User: Which surface of the UPF0102 protein VF_2212 does this nanobody cover?

Target: MEKKQNKRAKGEFYELMAQRYLEQHQLTFIARNFQSKTGELDLIMRDQDSFVFVEVKYRNTSNFGSAQEMVTWQKQRKLQRTALFWLMKNKLSVEHTSFRFDVVAIHAQGKEINWIKNAIVEG

Starting nanobody: EVQLVESGGGLVQPGRSLTLSCAASGSTVGDDNYGWYRQAPGKQRELVAAILSENTHQADSVKGRFTISRDNAKNSIYLQMNSLRPEDTALYYCARISIGRLKYKYWGQGTQVTVSS

Expert: It covers a helix bearing the target's basic Arg77 and Arg81 and hydrophobic Leu84, Phe85 and Met88. It also reaches neighboring strands and loops, with CDR2 at target Ser36 and Thr38 and CDR3 at target Phe99 and Glu122. Numbering runs sequentially along each chain, without an antibody scheme. All structures and binding effects here are computed estimates, and none has been checked by experiment.

User: What does Thr56→Ser in the binder's CDR2 do?

Expert: It is expected to make little difference. Threonine and serine both merely graze target Phe85, so the lost methyl group probably contributes little. Binder Lys103 gains a hydrogen bond to the backbone of target Val94, but the start remains the running best.

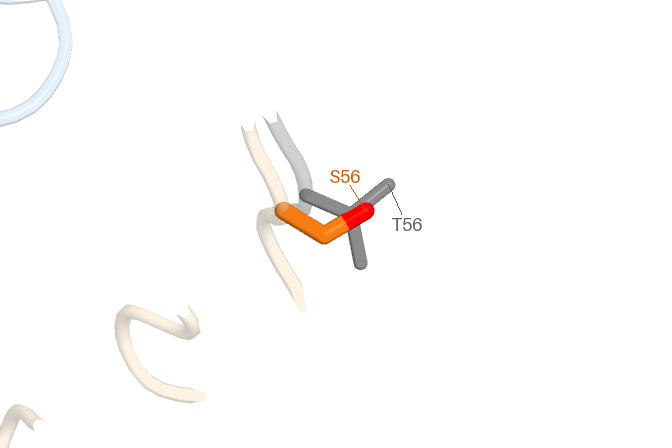
Thr56→Ser, with the old side chain gray and the new one orange; target residues, blue in close-ups, are too distant to appear here. In every panel, a dashed line is a polar contact in that particular model; some don't hold up in repeat predictions, and the text doesn't count them.

User: And Asp31→Gly in CDR1?

Expert: This is expected to hurt badly. Aspartate holds target Arg81 through a salt bridge and a backbone hydrogen bond. The variant has no reliable modeled pose, but glycine removes the charge and may loosen the loop.

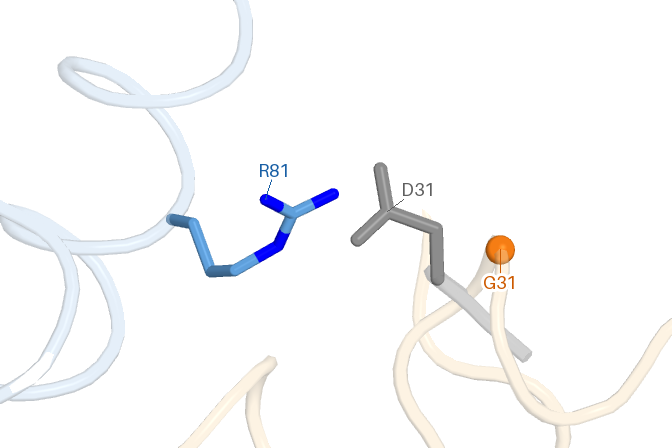
Asp31→Gly beside target Arg81, with the variant laid onto the earlier design's pose.

User: How does Asn55→Pro in CDR2 fare?

Expert: Proline is expected to hurt. Asparagine hydrogen-bonds to target Ser36 and Thr38 and rests against Phe85. Where the variant sits is uncertain, though proline's side chain cannot make those bonds, which is a plausible cause.

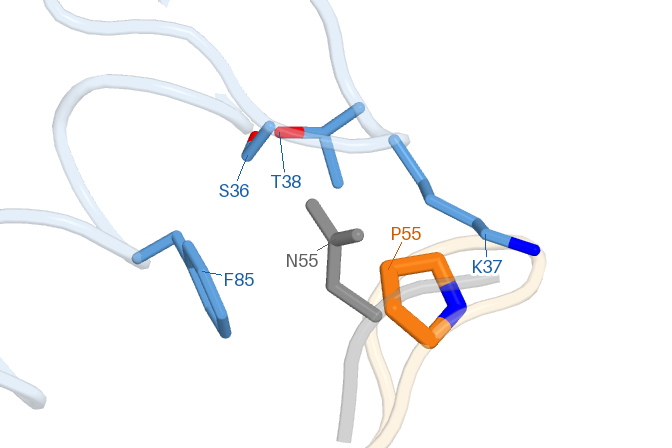
Asn55→Pro with target Ser36, Lys37, Thr38 and Phe85.

User: What about Asn55→Gly?

Expert: That is expected to hurt a great deal. The new contacts cannot be assigned, but without a side chain the position presumably gives up both its polar bonds and its contact with target Phe85.

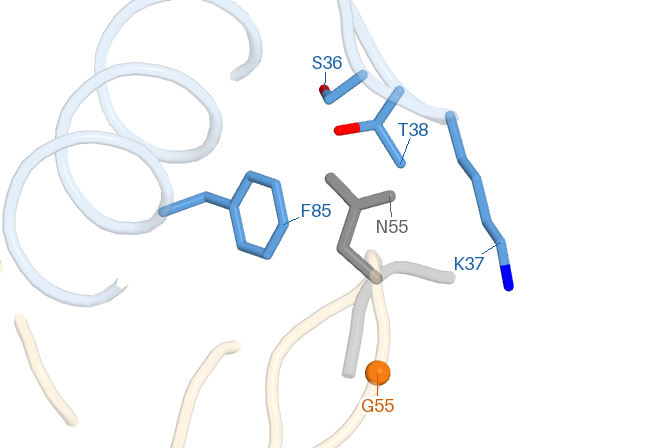
Asn55→Gly with target Ser36, Lys37, Thr38 and Phe85.

User: What happens with Ile99→Lys in CDR3?

Expert: It is expected to hurt severely. Isoleucine nestles among target Gln80, Leu84, Phe99 and Glu122. No dependable placement emerges for the variant; a charge probably suits this partly hydrophobic patch poorly, even with a glutamate nearby.

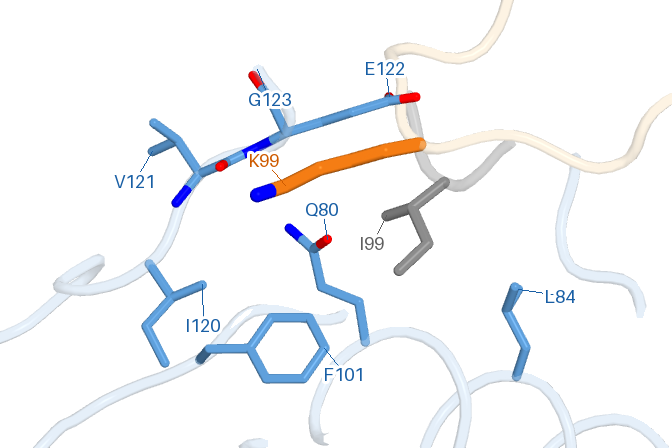
Ile99→Lys laid onto the earlier pose, among target residues including Gln80, Leu84, Phe101 and Glu122.

User: And Asn33→Glu in CDR1?

Expert: The expected effect is about neutral. Asparagine hydrogen-bonds to target Arg81, while glutamate forms salt bridges with Arg77 and Arg81 and lies against Arg81 and Leu84. Binder Tyr37 also gains a hydrogen bond to target Glu95. The contacts do not explain the lack of benefit, and the edit is not kept.

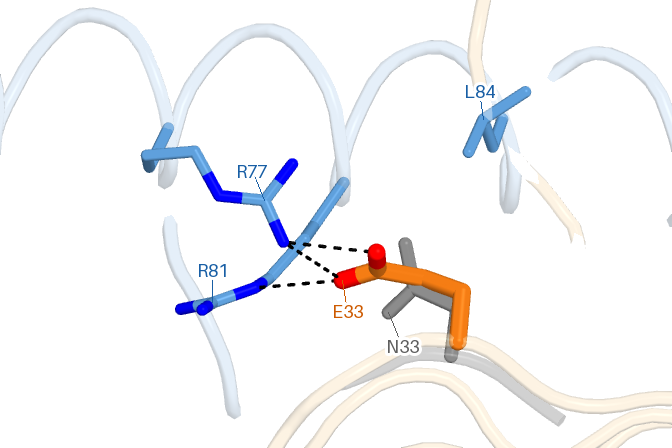
Asn33→Glu with target Arg77, Arg81 and Leu84.

User: What does the CDR2 pair Ala50→Leu/Asn55→Glu do?

Expert: Together they are expected to hurt greatly. Binder Ala50 sits against target Met88, and binder Asn55 bonds to target Ser36 and Thr38. Either longer replacement might crowd its site, but the pose is uncertain and this step cannot separate their effects.

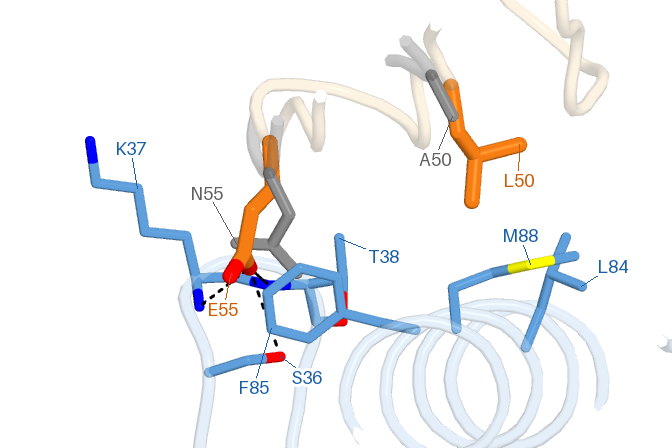
Ala50→Leu/Asn55→Glu with target Ser36, Lys37, Thr38, Leu84, Phe85 and Met88.

User: How about Ile99→Asn?

Expert: Asparagine is expected to hurt. Its contacts are unresolved, but a polar amide is probably a poor substitute for isoleucine's hydrocarbon against target Leu84 and Phe99.

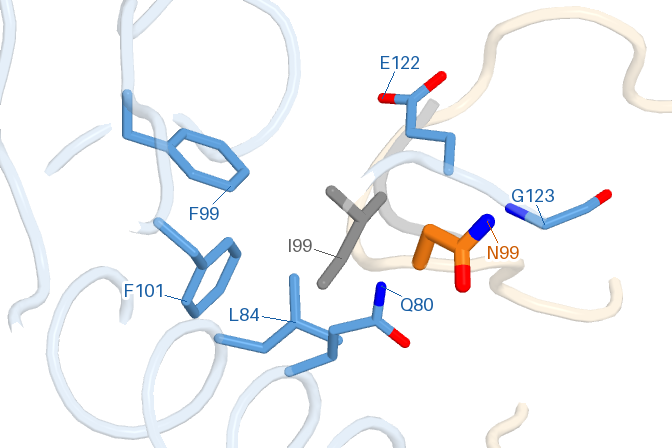
Ile99→Asn among target residues including Gln80, Leu84, Phe99 and Phe101.

User: And Asp31→Trp?

Expert: This step is expected to hurt. The variant cannot be placed with confidence. Tryptophan and glycine differ greatly in size, yet neither can form the salt bridge with target Arg81, which suggests that the charge matters.

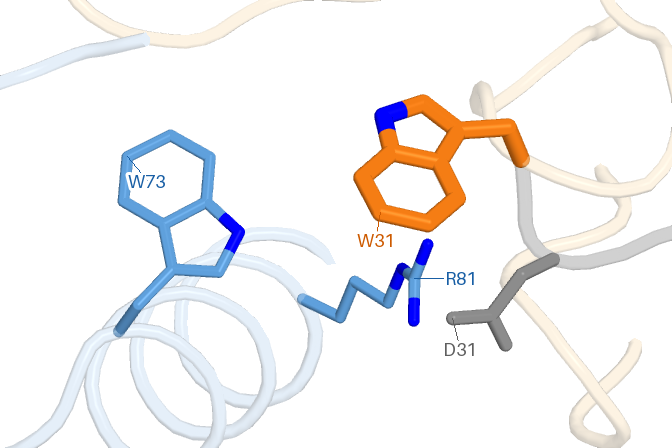
Asp31→Trp with target Trp73 and Arg81.

User: What comes of His57→Gly in CDR2?

Expert: It is expected to hurt substantially. Histidine leans on target Met88, and removing its ring likely leaves that hydrophobic surface less covered, although there is no trustworthy pose to confirm this.

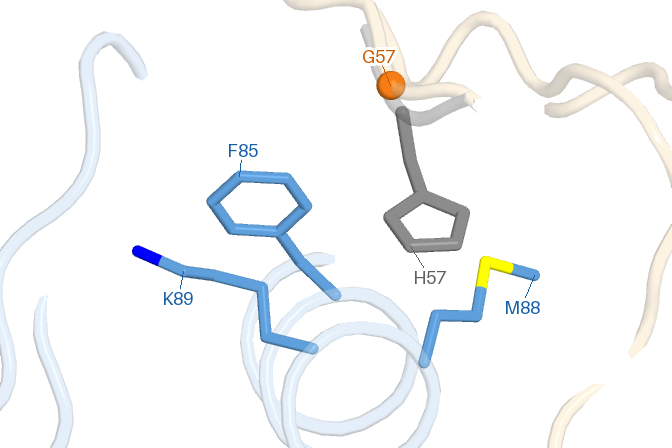
His57→Gly laid onto the earlier pose, beside target Phe85, Met88 and Lys89.

User: And His57→Ile/Ile99→Leu?

Expert: The pair is expected to hurt, so the start is still the running best. The edits reshape the side chain facing target Met88 and the one facing target Leu84 and Phe99. With the new contacts unclear, neither can be singled out, but hydrophobic character alone seems insufficient.

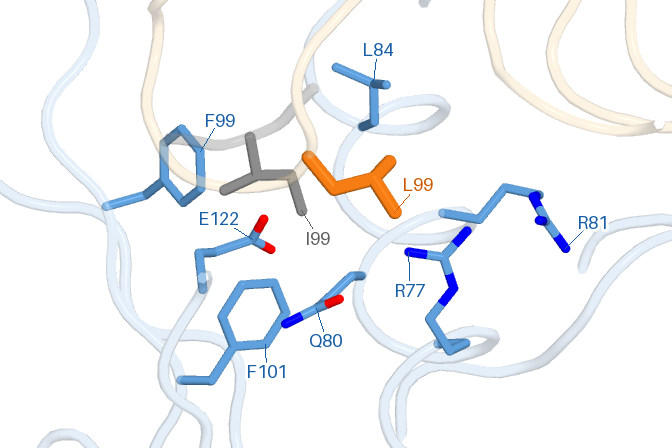
The Ile99→Leu edit among target residues including Gln80, Leu84, Phe99 and Glu122.

User: What does Ser53→Gly in CDR2 do?

Expert: It is expected to help, and this variant becomes the running best. Serine presses against target Arg81, whereas glycine hardly reaches it. Meanwhile, binder Asp31 gains a salt bridge with target Arg77, and binder His57 meets target Phe85. Removing the side chain may let its neighbors settle more closely onto the helix.

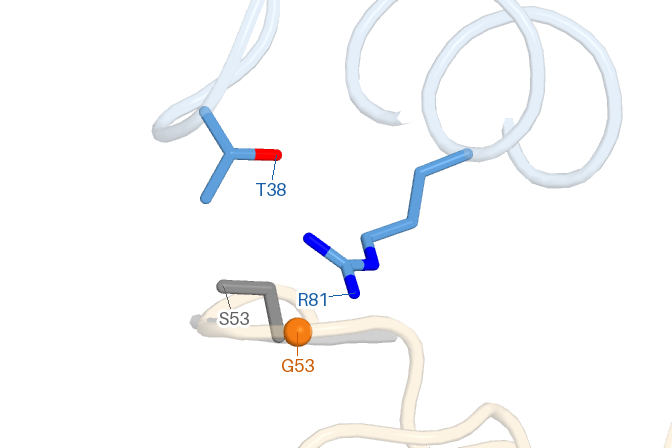
Ser53→Gly with target Thr38 and Arg81.

User: On that design, what about Asn55→Asp/Tyr104→Leu?

Expert: This combination is expected to help, and both edits join Gly53 in the running best. Aspartate keeps asparagine's hydrogen bonds to target Ser36, Thr38 and the Lys37 backbone, and adds one to the Thr38 backbone. In CDR3, leucine rests on target Glu95, where tyrosine had no lasting contact.

Binder Leu52 and Glu54 also gain backbone hydrogen bonds to target Thr38, and binder Lys103 meets target Glu95. A short carboxylate is well suited to accepting bonds from a loop's hydroxyl and backbone NH groups, but the benefit could come from either edit or both.

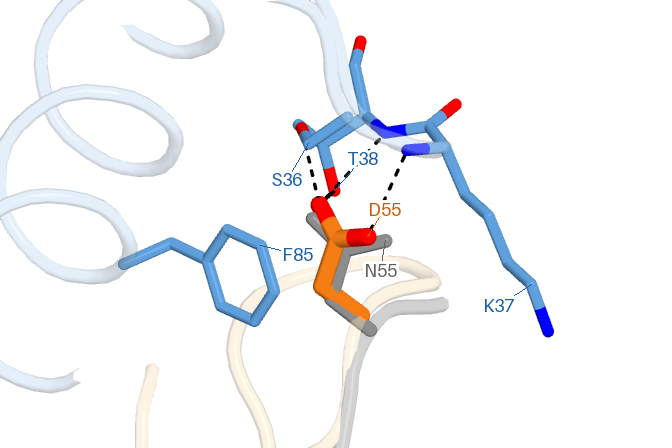
The Asn55→Asp edit with target Ser36, Lys37, Thr38 and Phe85.

User: How does Asp31→Trp/His57→Asp fare?

Expert: It is expected to hurt heavily, and no firm pose emerges. The pair removes the charge that pairs with target Arg81 and swaps the ring covering target Phe85 and Met88 for an acid. Asp31→Trp is unfavorable alone in the starting design; the new acid may add to the cost.

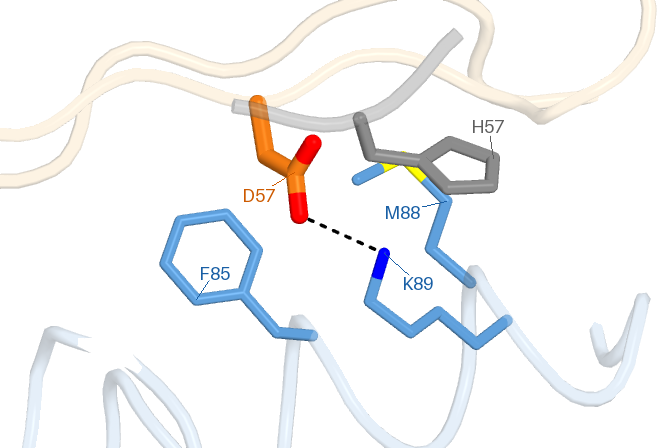
The His57→Asp edit with target Phe85, Met88 and Lys89.

User: What about Ile99→Leu by itself?

Expert: Alone, it is expected to hurt. Leucine retains contact with target Gln80, Leu84 and Phe99 and the backbone hydrogen bond to Glu122, but loses isoleucine's packing against Phe101 and Glu122. Since the side chains are isomers, where they branch appears to matter.

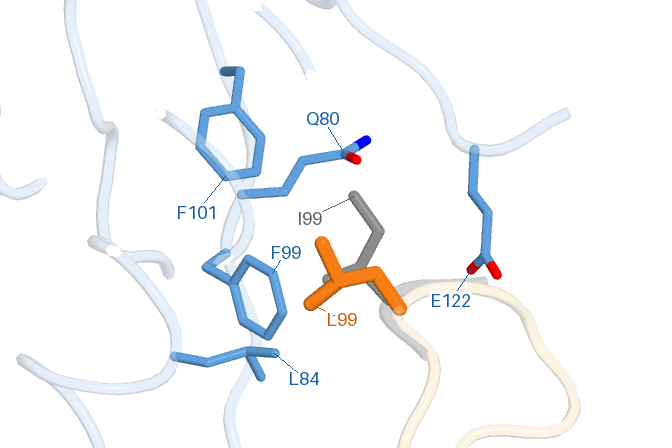
Ile99→Leu with target Gln80, Leu84, Phe99, Phe101 and Glu122.

User: And Gly53→Met?

Expert: Methionine is expected to hurt sharply. It presses on target Thr38 and Arg81, which glycine only skims. However, hydrogen bonds involving the backbone disappear between binder Glu54 and target Thr38, binder Gly100 and target Glu122, and binder Lys103 and target Thr97. Bulk here probably displaces the binder, consistent with glycine's advantage over serine.

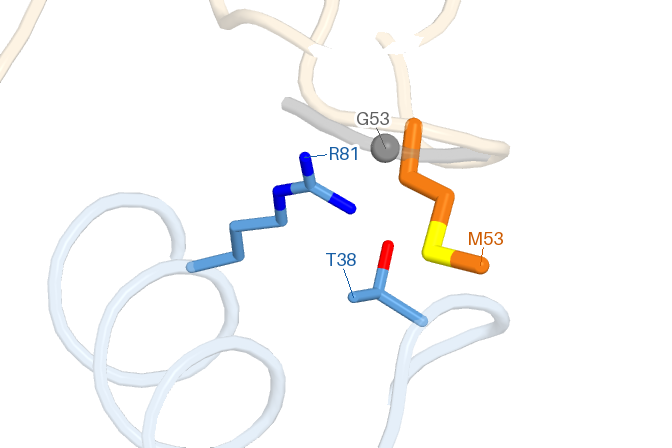
Gly53→Met with target Thr38 and Arg81.

User: What does Ser98→Gly in CDR3 do?

Expert: It is expected to help and is carried into the running best. Serine only brushes target Val94 and Glu122, and glycine only brushes Leu84. Binder Ile99 loses its packing against target Leu84, and binder Gly100 loses its backbone bond to target Glu122. These contacts do not account for the gain, though glycine might ease strain in the loop.

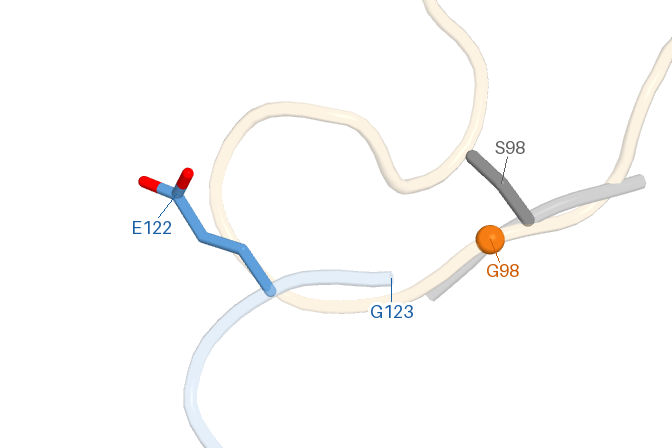
Ser98→Gly with target Glu122 and Gly123.

User: How about Arg101→Ser in the same loop?

Expert: Predicted binding stays about level, so the edit is not kept. Arginine scarcely meets target Glu122, while serine hydrogen-bonds to it through both backbone and side chain, and binder Ile99 reaches target Gly123. The new bonds may simply replace bonds to water.

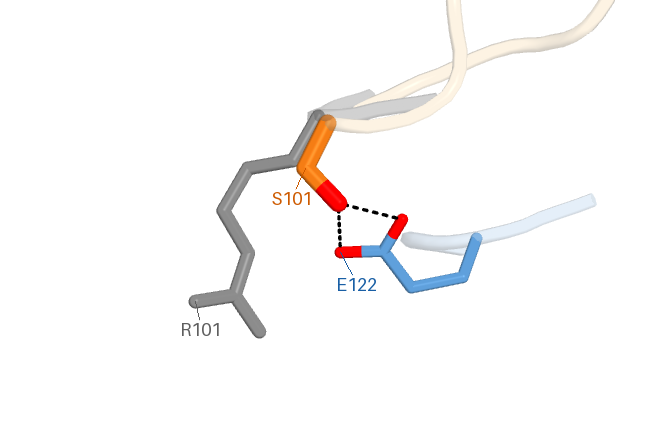
Arg101→Ser beside target Glu122.

User: And Leu102→Ile, also in CDR3?

Expert: It is expected neither to help nor to hurt, leaving the running best unchanged. Leucine just grazes target Gly123 and isoleucine makes no consistent contact, suggesting a peripheral position. Binder Gly30 gains a backbone hydrogen bond to target Arg81, while binder Lys103 loses its bond to the backbone of target Val94.

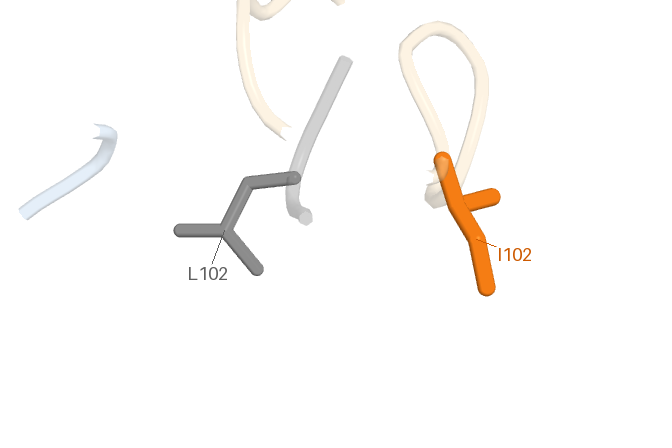
Leu102→Ile, with the old binder laid onto the new pose and no target residue near enough to draw.

User: Which design is best overall?

Expert: The one carrying Ser53→Gly/Asn55→Asp/Ser98→Gly/Tyr104→Leu. Together these edits are expected to help greatly relative to the start, and the interface is modeled with confidence.

Its sequence: EVQLVESGGGLVQPGRSLTLSCAASGSTVGDDNYGWYRQAPGKQRELVAAILGEDTHQADSVKGRFTISRDNAKNSIYLQMNSLRPEDTALYYCARIGIGRLKLKYWGQGTQVTVSS

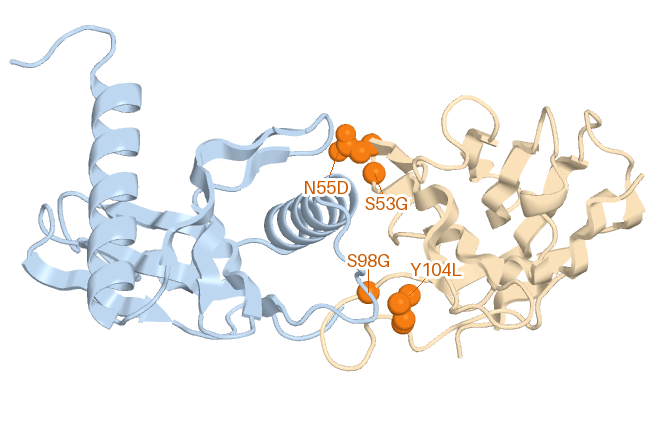
The whole final complex, with the target pale blue, the binder pale orange and the side chains that differ from the start as orange spheres.

User: What does this target want from a binder?

Expert: The predictions favor close, largely hydrophobic cover for target Leu84, Phe85 and Met88, supplied by binder Leu47, Ala50, Leu52, Ile97 and the ring of His57. Binder position 99, against target Phe99 and Phe101, prefers isoleucine to leucine, asparagine or lysine.

Around that core, they favor an acid at binder position 31 for target Arg77 and Arg81, and a short hydrogen-bond acceptor at 55 for target Ser36 through Thr38. Aspartate at 55 is favored together with binder Leu104, which lies with Lys103 against target Val94. The framework adds salt bridges from binder Arg45 to target Glu95 and from binder Asp60 to target Lys91.

Glycine is favored at binder positions 53 and 98 but strongly disfavored at 31, 55 and 57, where side chains appear to carry the interface. The predictions also argue against bulk at 53, proline at 55 and tryptophan at 31, and extra polar contacts at 33 or 101 bring no clear expected benefit.